Reshaping a nanobody's interface with TsaE

The target is the tRNA threonylcarbamoyladenosine biosynthesis protein TsaE from Mucispirillum, or possibly one domain of it: MKSEYILKTEEDTKNMAKEIAFDIKNKIIFLNGEIGAGKTTFTKYLVEAFGLKDEVCSPTFALENRYETENGLIIHFDLYRLKSEEELDMIGFYDTLKENATILIEWADKFNIEKYIKKYNIISFKIEDNNIRAVTIK

The starting binder is a nanobody (VHH): QVQLVETGGGLVQPGGSLRLSCTASGFTVSDYFMTWYRQAPGKQRELVAVILIIGDKTNYTDSVRGRFTISRDNTKNMVYLQMNSLKPEDTAVYYCNVMAEDSWGQGTQVTVSS

Modelled complex:
């Protein structure tokens, strides 16, 4: 798995998702980046790379989305709109992190969740000049 | 159009029971973390109960645990809050919502007489 990518087109995002899918399977991944930086597009192509042939519908502003694919479960969280750690606890977030799934977490730095997570990777998306995306994987 | 309408509130004695109902339209309740919140006069709205997407698992704040039960009926697209052993401190306007959503309905008033 490469640690850096330069994405000039949506097809580049698709190819990156396909390339890293095996390496991130069943891991917890923090997706960092501003709104519009490519996190949703990446998630779409990762779900496709895991083997979901049906068209991926954009969910309404959902806190948790679950994708049952040929190559396992993908759980996607977007913590942007949560107001408190109480709400996070009440949805069973930390119990969900124990599931056998690839778990993607947007806005993971909103709360101090990393103190309860032993292993995770970070995929960071930055918007560069000319609509290019720089991606860093740690 | 997304709407949530709360009903079933009223005046009840301490120790009594009420069942609140939430009718949802414009979305499917089983796809979301459905919640009940409450707001007493002059206080911030507080979380009461949530029903999870998977397995109908439920969680409650400590002040209502063991007394309140959230449930849903997916065929009617409704969410319920069964409130037992009511106390004066449960007096509030109760709201149903999707977790983390900032749009609120009118709510339903629950008054537990002292």

Residues are numbered sequentially along each chain, without an antibody scheme. The site on the target has a hydrophobic patch of Leu63, Leu82, Met90 and Ile91, a loop carrying Pro59 and Phe61, and charged residues including Glu64, Arg66, Arg81 and Glu87. The nanobody meets it with its three binding loops, CDR1 to CDR3, and part of its framework. Every structure here is a computed model, and every outcome is a prediction rather than a measurement.

Round 1. The first swap is phenylalanine 33 to asparagine, in the binder's CDR1. The resulting complex is likely far looser than the starting one. Phe33 rests against target Leu63, Glu64 and Ile91, whereas the variant cannot be placed reliably. Trading the ring for a polar amide may remove packing that this version of the loop depends on.

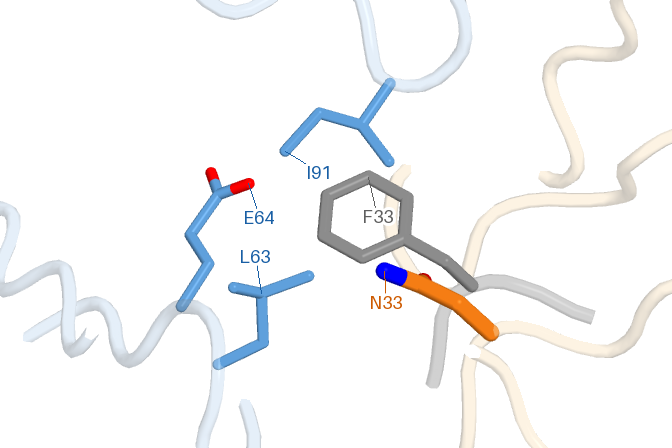
Phenylalanine 33 to asparagine, with the old side chain gray, the new one orange, and target Leu63, Glu64 and Ile91 blue. Each close-up shows one of several predicted models, with close polar atoms joined by dashes; the description keeps to bonds found in a majority of the models.

Round 2. When leucine 52 to glycine is introduced in CDR2, predicted binding is about the same. Leu52 touches target Ile91, while glycine makes no lasting contact, which suggests that this packing contributes little. The starting design stays.

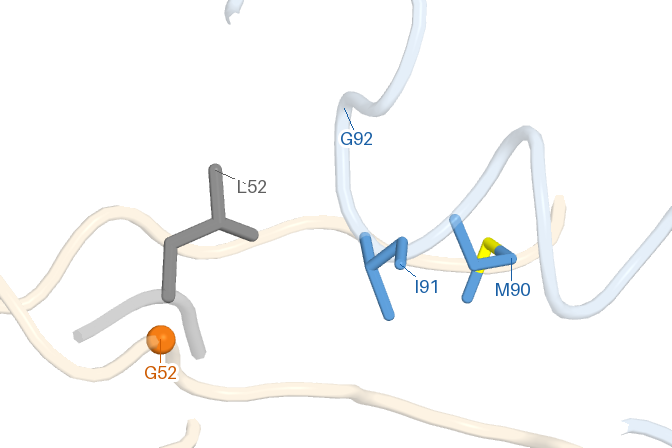
Leucine 52 to glycine, beside target Met90, Ile91 and Gly92.

Round 3. For modeled binding, leucine 52 to methionine is inconsequential. One hydrophobic side chain replaces another against target Ile91, apparently an even exchange, and leucine remains.

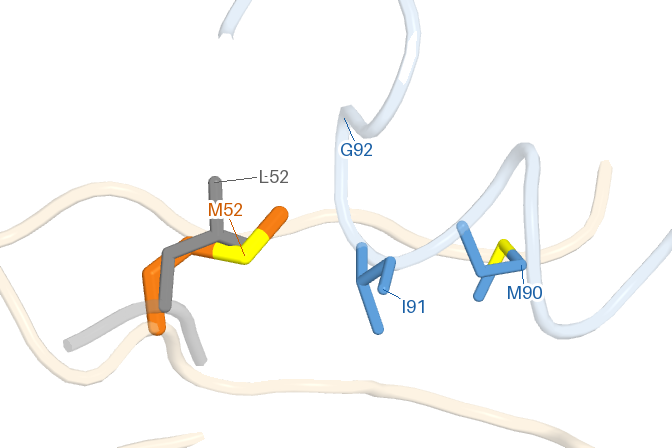
Leucine 52 to methionine, beside target Met90, Ile91 and Gly92.

Round 4. A binder bearing phenylalanine 33 to arginine, asparagine 59 to lysine and methionine 99 to histidine likely forms a far looser complex. Originally, binder Asn59 hydrogen-bonds to the backbone of target Met90, while Phe33 and Met99 both cover target Leu63 and Ile91. The variant has no dependable binding position. Charged and polar groups probably suit this greasy patch poorly, though no single swap can be blamed.

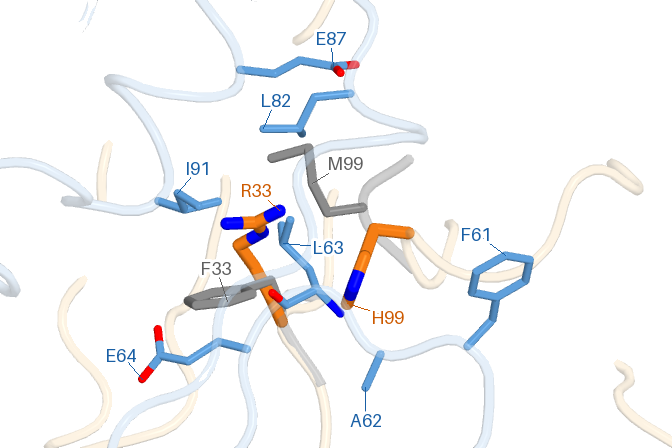
Methionine 99 to histidine and phenylalanine 33 to arginine, overlaid on the earlier pose near target Leu63, Glu64, Leu82 and Ile91.

Round 5. With valine 50 to phenylalanine in CDR2, the complex is predicted to be much weaker. Val50 sits against target Met90, and the variant finds no convincing fit. The space may be too small for a ring.

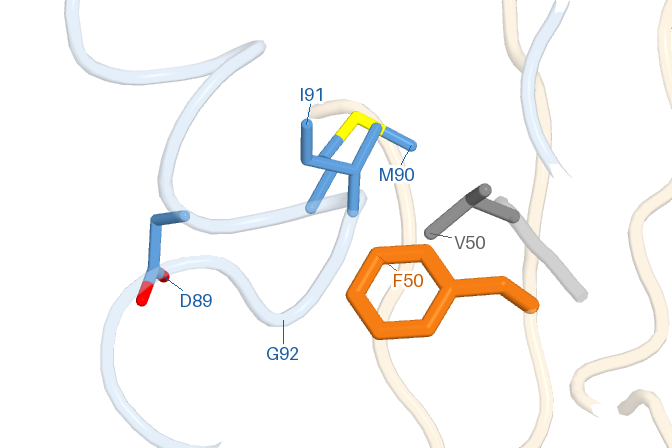
Valine 50 to phenylalanine, near target Asp89, Met90, Ile91 and Gly92.

Round 6. Swapping tyrosine 32 to valine in CDR1 is beneficial for predicted binding. Tyr32 only grazes target Thr60, but valine packs against target Phe61. A compact hydrocarbon side chain seems a good partner for that aromatic ring, and this becomes the best design so far.

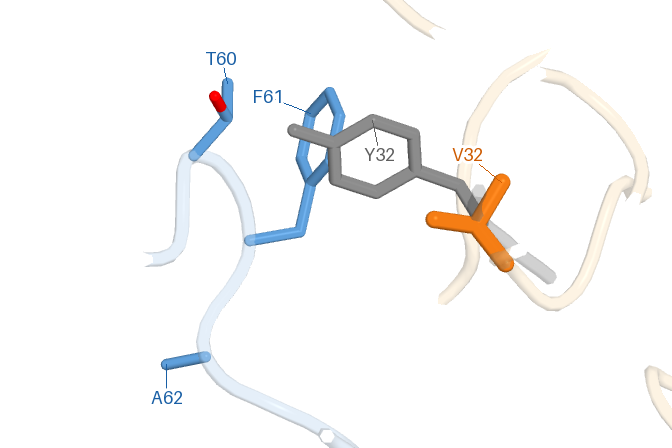
Tyrosine 32 to valine, beside target Thr60, Phe61 and Ala62.

Round 7. The complex with phenylalanine 33 to methionine is likely looser than with the best design so far. Methionine keeps target Leu63 and Ile91 but loses Glu64. Binder Val32 shifts from target Phe61 to Pro59, binder Met99 leaves target Glu87, and binder Glu101 loses its salt bridge to target Arg81. The swap appears to disturb the wider interface and is dropped.

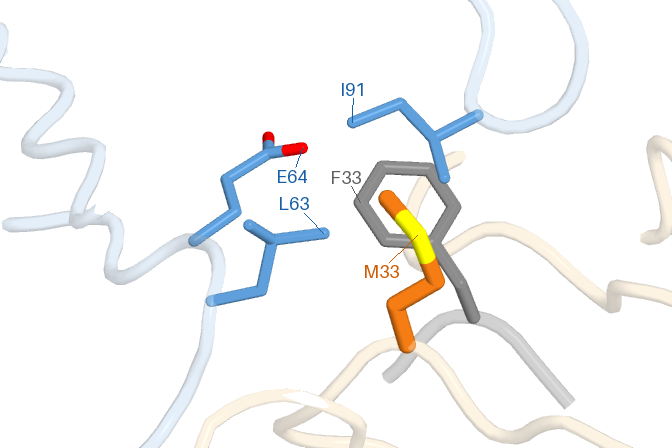
Phenylalanine 33 to methionine, near target Leu63, Glu64 and Ile91.

Round 8. When leucine 52 to glutamine is introduced, computed binding is essentially unchanged. Glutamine still touches target Ile91 and adds a hydrogen bond to its backbone, while the backbone of binder Ala100 gains one to target Lys83. These bonds may only repay the cost of taking polar groups out of water. Leucine stays.

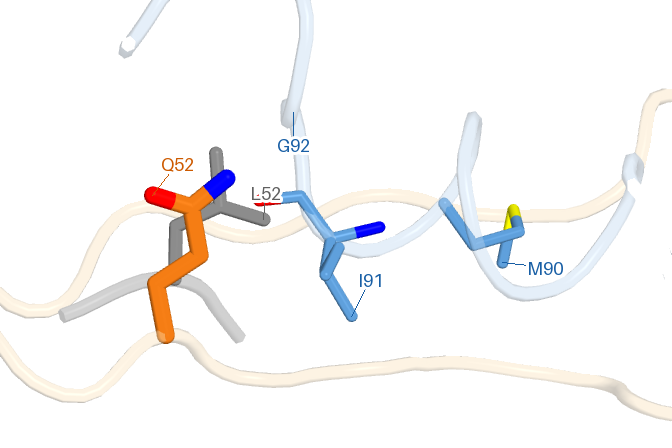
Leucine 52 to glutamine, beside target Met90, Ile91 and Gly92.

Round 9. Together, aspartate 31 to serine, valine 32 to isoleucine and phenylalanine 33 to serine benefit predicted binding. Ile32 keeps target Phe61, and neither serine makes a stable contact. Elsewhere, binder Val2 and Phe27 reach target Pro59, and binder Ile53 replaces Ile54 against target Arg66. Binder Tyr37 loses its hydrogen bond to target Glu87, and binder Ala100 its packing with target Arg81. The nanobody seems to settle differently, making the Phe33 ring dispensable here. The swaps share the credit, and all three carry forward.

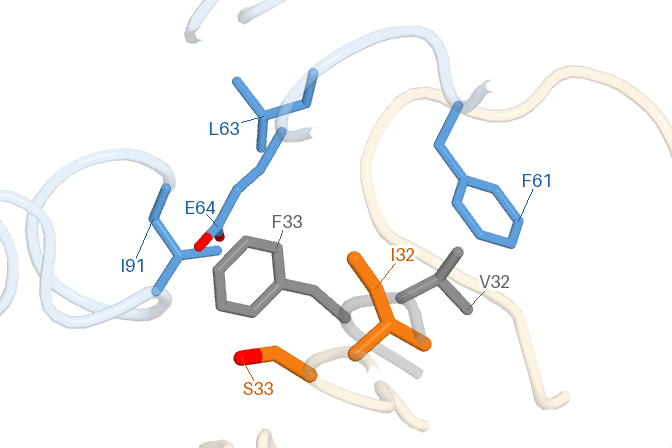
Phenylalanine 33 to serine and valine 32 to isoleucine, near target Phe61, Leu63, Glu64 and Ile91.

Round 10. The binder bearing isoleucine 53 to tryptophan in CDR2 likely forms a tighter complex. Tryptophan retains the contact with target Arg66, reaches Ile75 and hydrogen-bonds to Glu64. Its broad ring and NH donor plausibly suit this mixed polar and hydrophobic surface. This is now the best design so far.

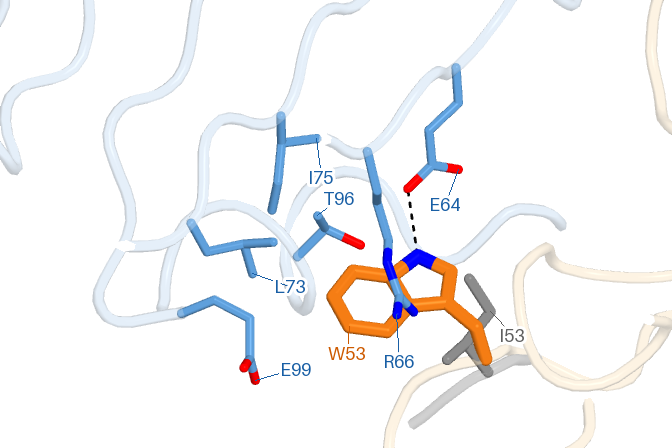
Isoleucine 53 to tryptophan, among target Glu64, Arg66, Leu73 and Ile75.

Round 11. When valine 50 to leucine is introduced, the modeled complex is far weaker. Val50 now nestles against target Met90 and Ile91, while the leucine variant has no trustworthy placement. As with phenylalanine, crowding is a reasonable explanation, even though leucine adds only one carbon.

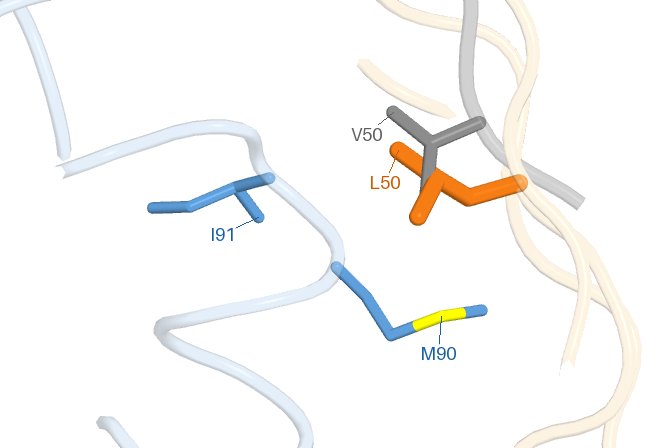
Valine 50 to leucine, beside target Met90 and Ile91.

Round 12. Combining isoleucine 32 to tyrosine, tryptophan 53 to threonine and isoleucine 54 to valine is very harmful to predicted binding. Ile32 touches target Phe61 and Glu64, but tyrosine keeps only Phe61. Thr53 gives up target Glu64 and Ile75 and scarcely reaches Arg66, while Val54 retains target Glu99 but loses Thr96. Binder Ser33, which touches target Ile91 in the best design so far, also pulls away. Several losses probably add up, and the swaps are discarded.

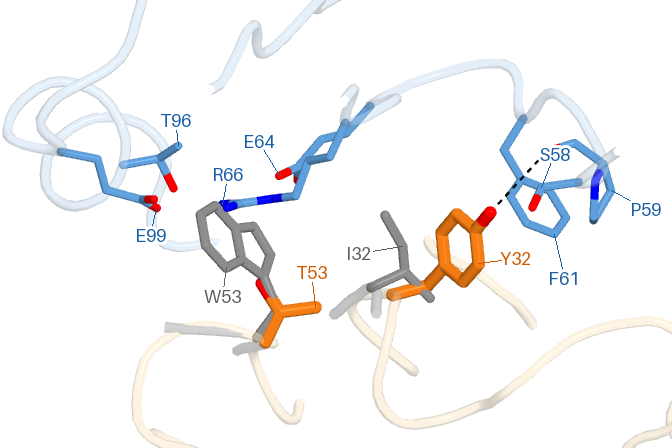
Tryptophan 53 to threonine and isoleucine 32 to tyrosine, near target Phe61, Glu64, Arg66 and Glu99.

Round 13. With isoleucine 32 to tyrosine, leucine 52 to proline and tryptophan 53 to arginine, the complex is likely far looser. Tyr32 again misses target Glu64, and Pro52 keeps target Ile91 but loses Gly92. Arg53 forms a salt bridge with target Glu99, yet loses Glu64 and Ile75 and brings its positive charge close to Arg66. Repulsion and a proline-constrained loop may both contribute, but their effects cannot be separated.

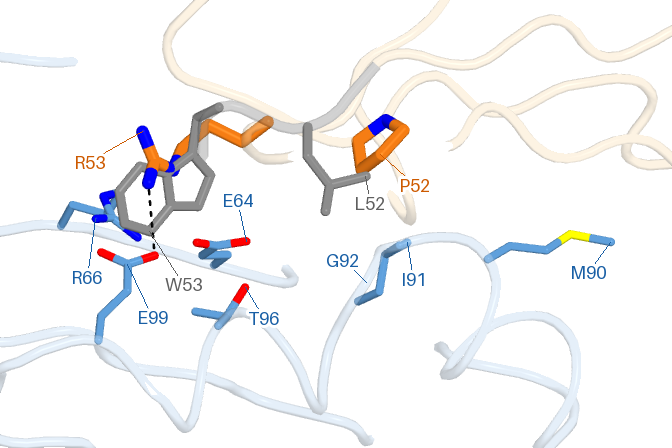
Tryptophan 53 to arginine and leucine 52 to proline, near target Glu64, Arg66, Ile91 and Glu99.

Round 14. When isoleucine 32 to tryptophan, leucine 52 to phenylalanine and glutamate 101 to arginine are introduced, the complex is predicted to be much weaker. Beforehand, Glu101 in CDR3 joins Ile32 against target Phe61 and hydrogen-bonds to the backbone of target Ala62. Afterward, no reliable arrangement emerges. Added bulk, the charge reversal or both could be responsible.

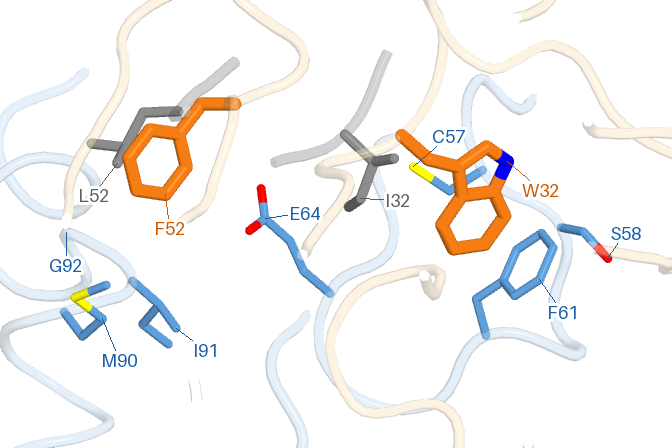
Isoleucine 32 to tryptophan and leucine 52 to phenylalanine, near target Phe61, Glu64, Ile91 and Gly92.

Round 15. On its own, isoleucine 32 to leucine is very harmful to computed binding. Leucine keeps target Phe61 but loses Glu64, and binder Ser33 and Val50 both part from target Ile91. Since the two side chains are isomers, shape probably matters: isoleucine, like valine, branches next to the backbone. Ile32 stays.

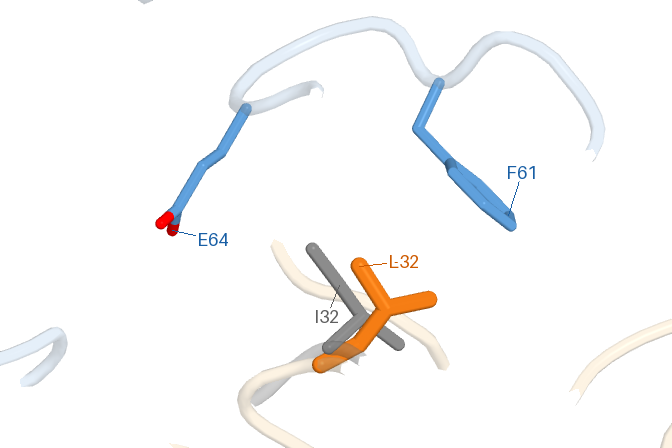
Isoleucine 32 to leucine, beside target Phe61 and Glu64.

Round 16. The complex with serine 31 to glycine is likely looser than with the best design so far. Ser31 only brushes target Ser58 and Arg66. Glycine gains a backbone hydrogen bond to Arg66, but binder Ile32 loses target Glu64, and binder Ser33 and Val50 lose target Ile91. Extra flexibility may unsettle CDR1, and serine is retained.

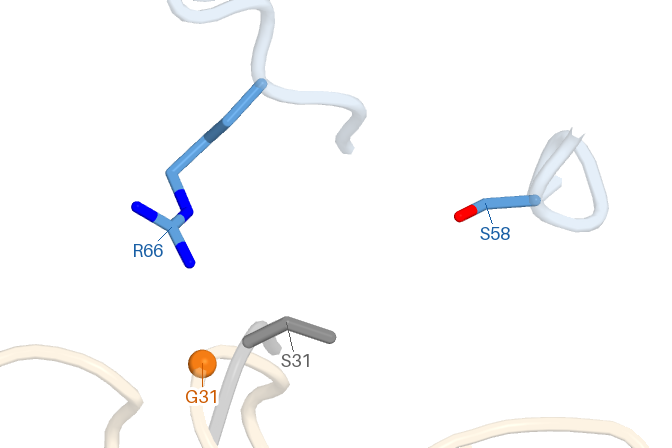
Serine 31 to glycine, beside target Ser58 and Arg66.

The best design overall comes from round 10: QVQLVETGGGLVQPGGSLRLSCTASGFTVSSISMTWYRQAPGKQRELVAVILWIGDKTNYTDSVRGRFTISRDNTKNMVYLQMNSLKPEDTAVYYCNVMAEDSWGQGTQVTVSS

It differs from the start by aspartate 31 to serine, tyrosine 32 to isoleucine, phenylalanine 33 to serine and isoleucine 53 to tryptophan. It is predicted to bind far better, and its interface is modeled with confidence.

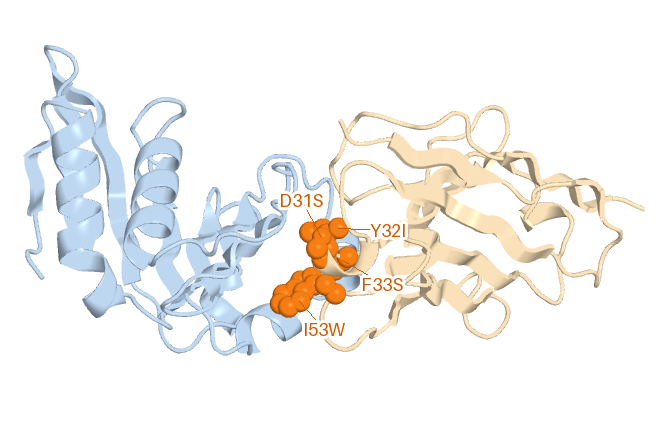
The whole final complex, with the target pale blue, the binder pale orange and the changed side chains as orange spheres.

For this target, the predictions favor a binder with a compact hydrophobic residue at position 32, branched next to the backbone and facing target Phe61. They favor tryptophan at 53, spanning target Glu64, Arg66 and Ile75, and a small valine at 50, against target Met90 and Ile91. Serines at 31 and 33 are supported as a set with Ile32. Position 52 is tolerant, at least in the earlier designs, accepting glycine, methionine or glutamine without gain.

Unchanged binder residues complete the modeled interface, though none is tested alone. Val2 and Phe27 meet target Pro59, Leu47 and Asn59 meet target Met90, and Met99 covers the hydrophobic patch. Glu101 bonds to the backbone of target Ala62, and Asp102 pairs with target Arg81.

The predictions argue against enlarging binder position 50, placing leucine at 32 or glycine at 31, and swapping Phe33 alone for asparagine or methionine. Combinations that put large rings at 32 or add positive charge to the interface also fare poorly. Overall, they favor preserving close packing across the loops over gaining an isolated hydrogen bond or salt bridge.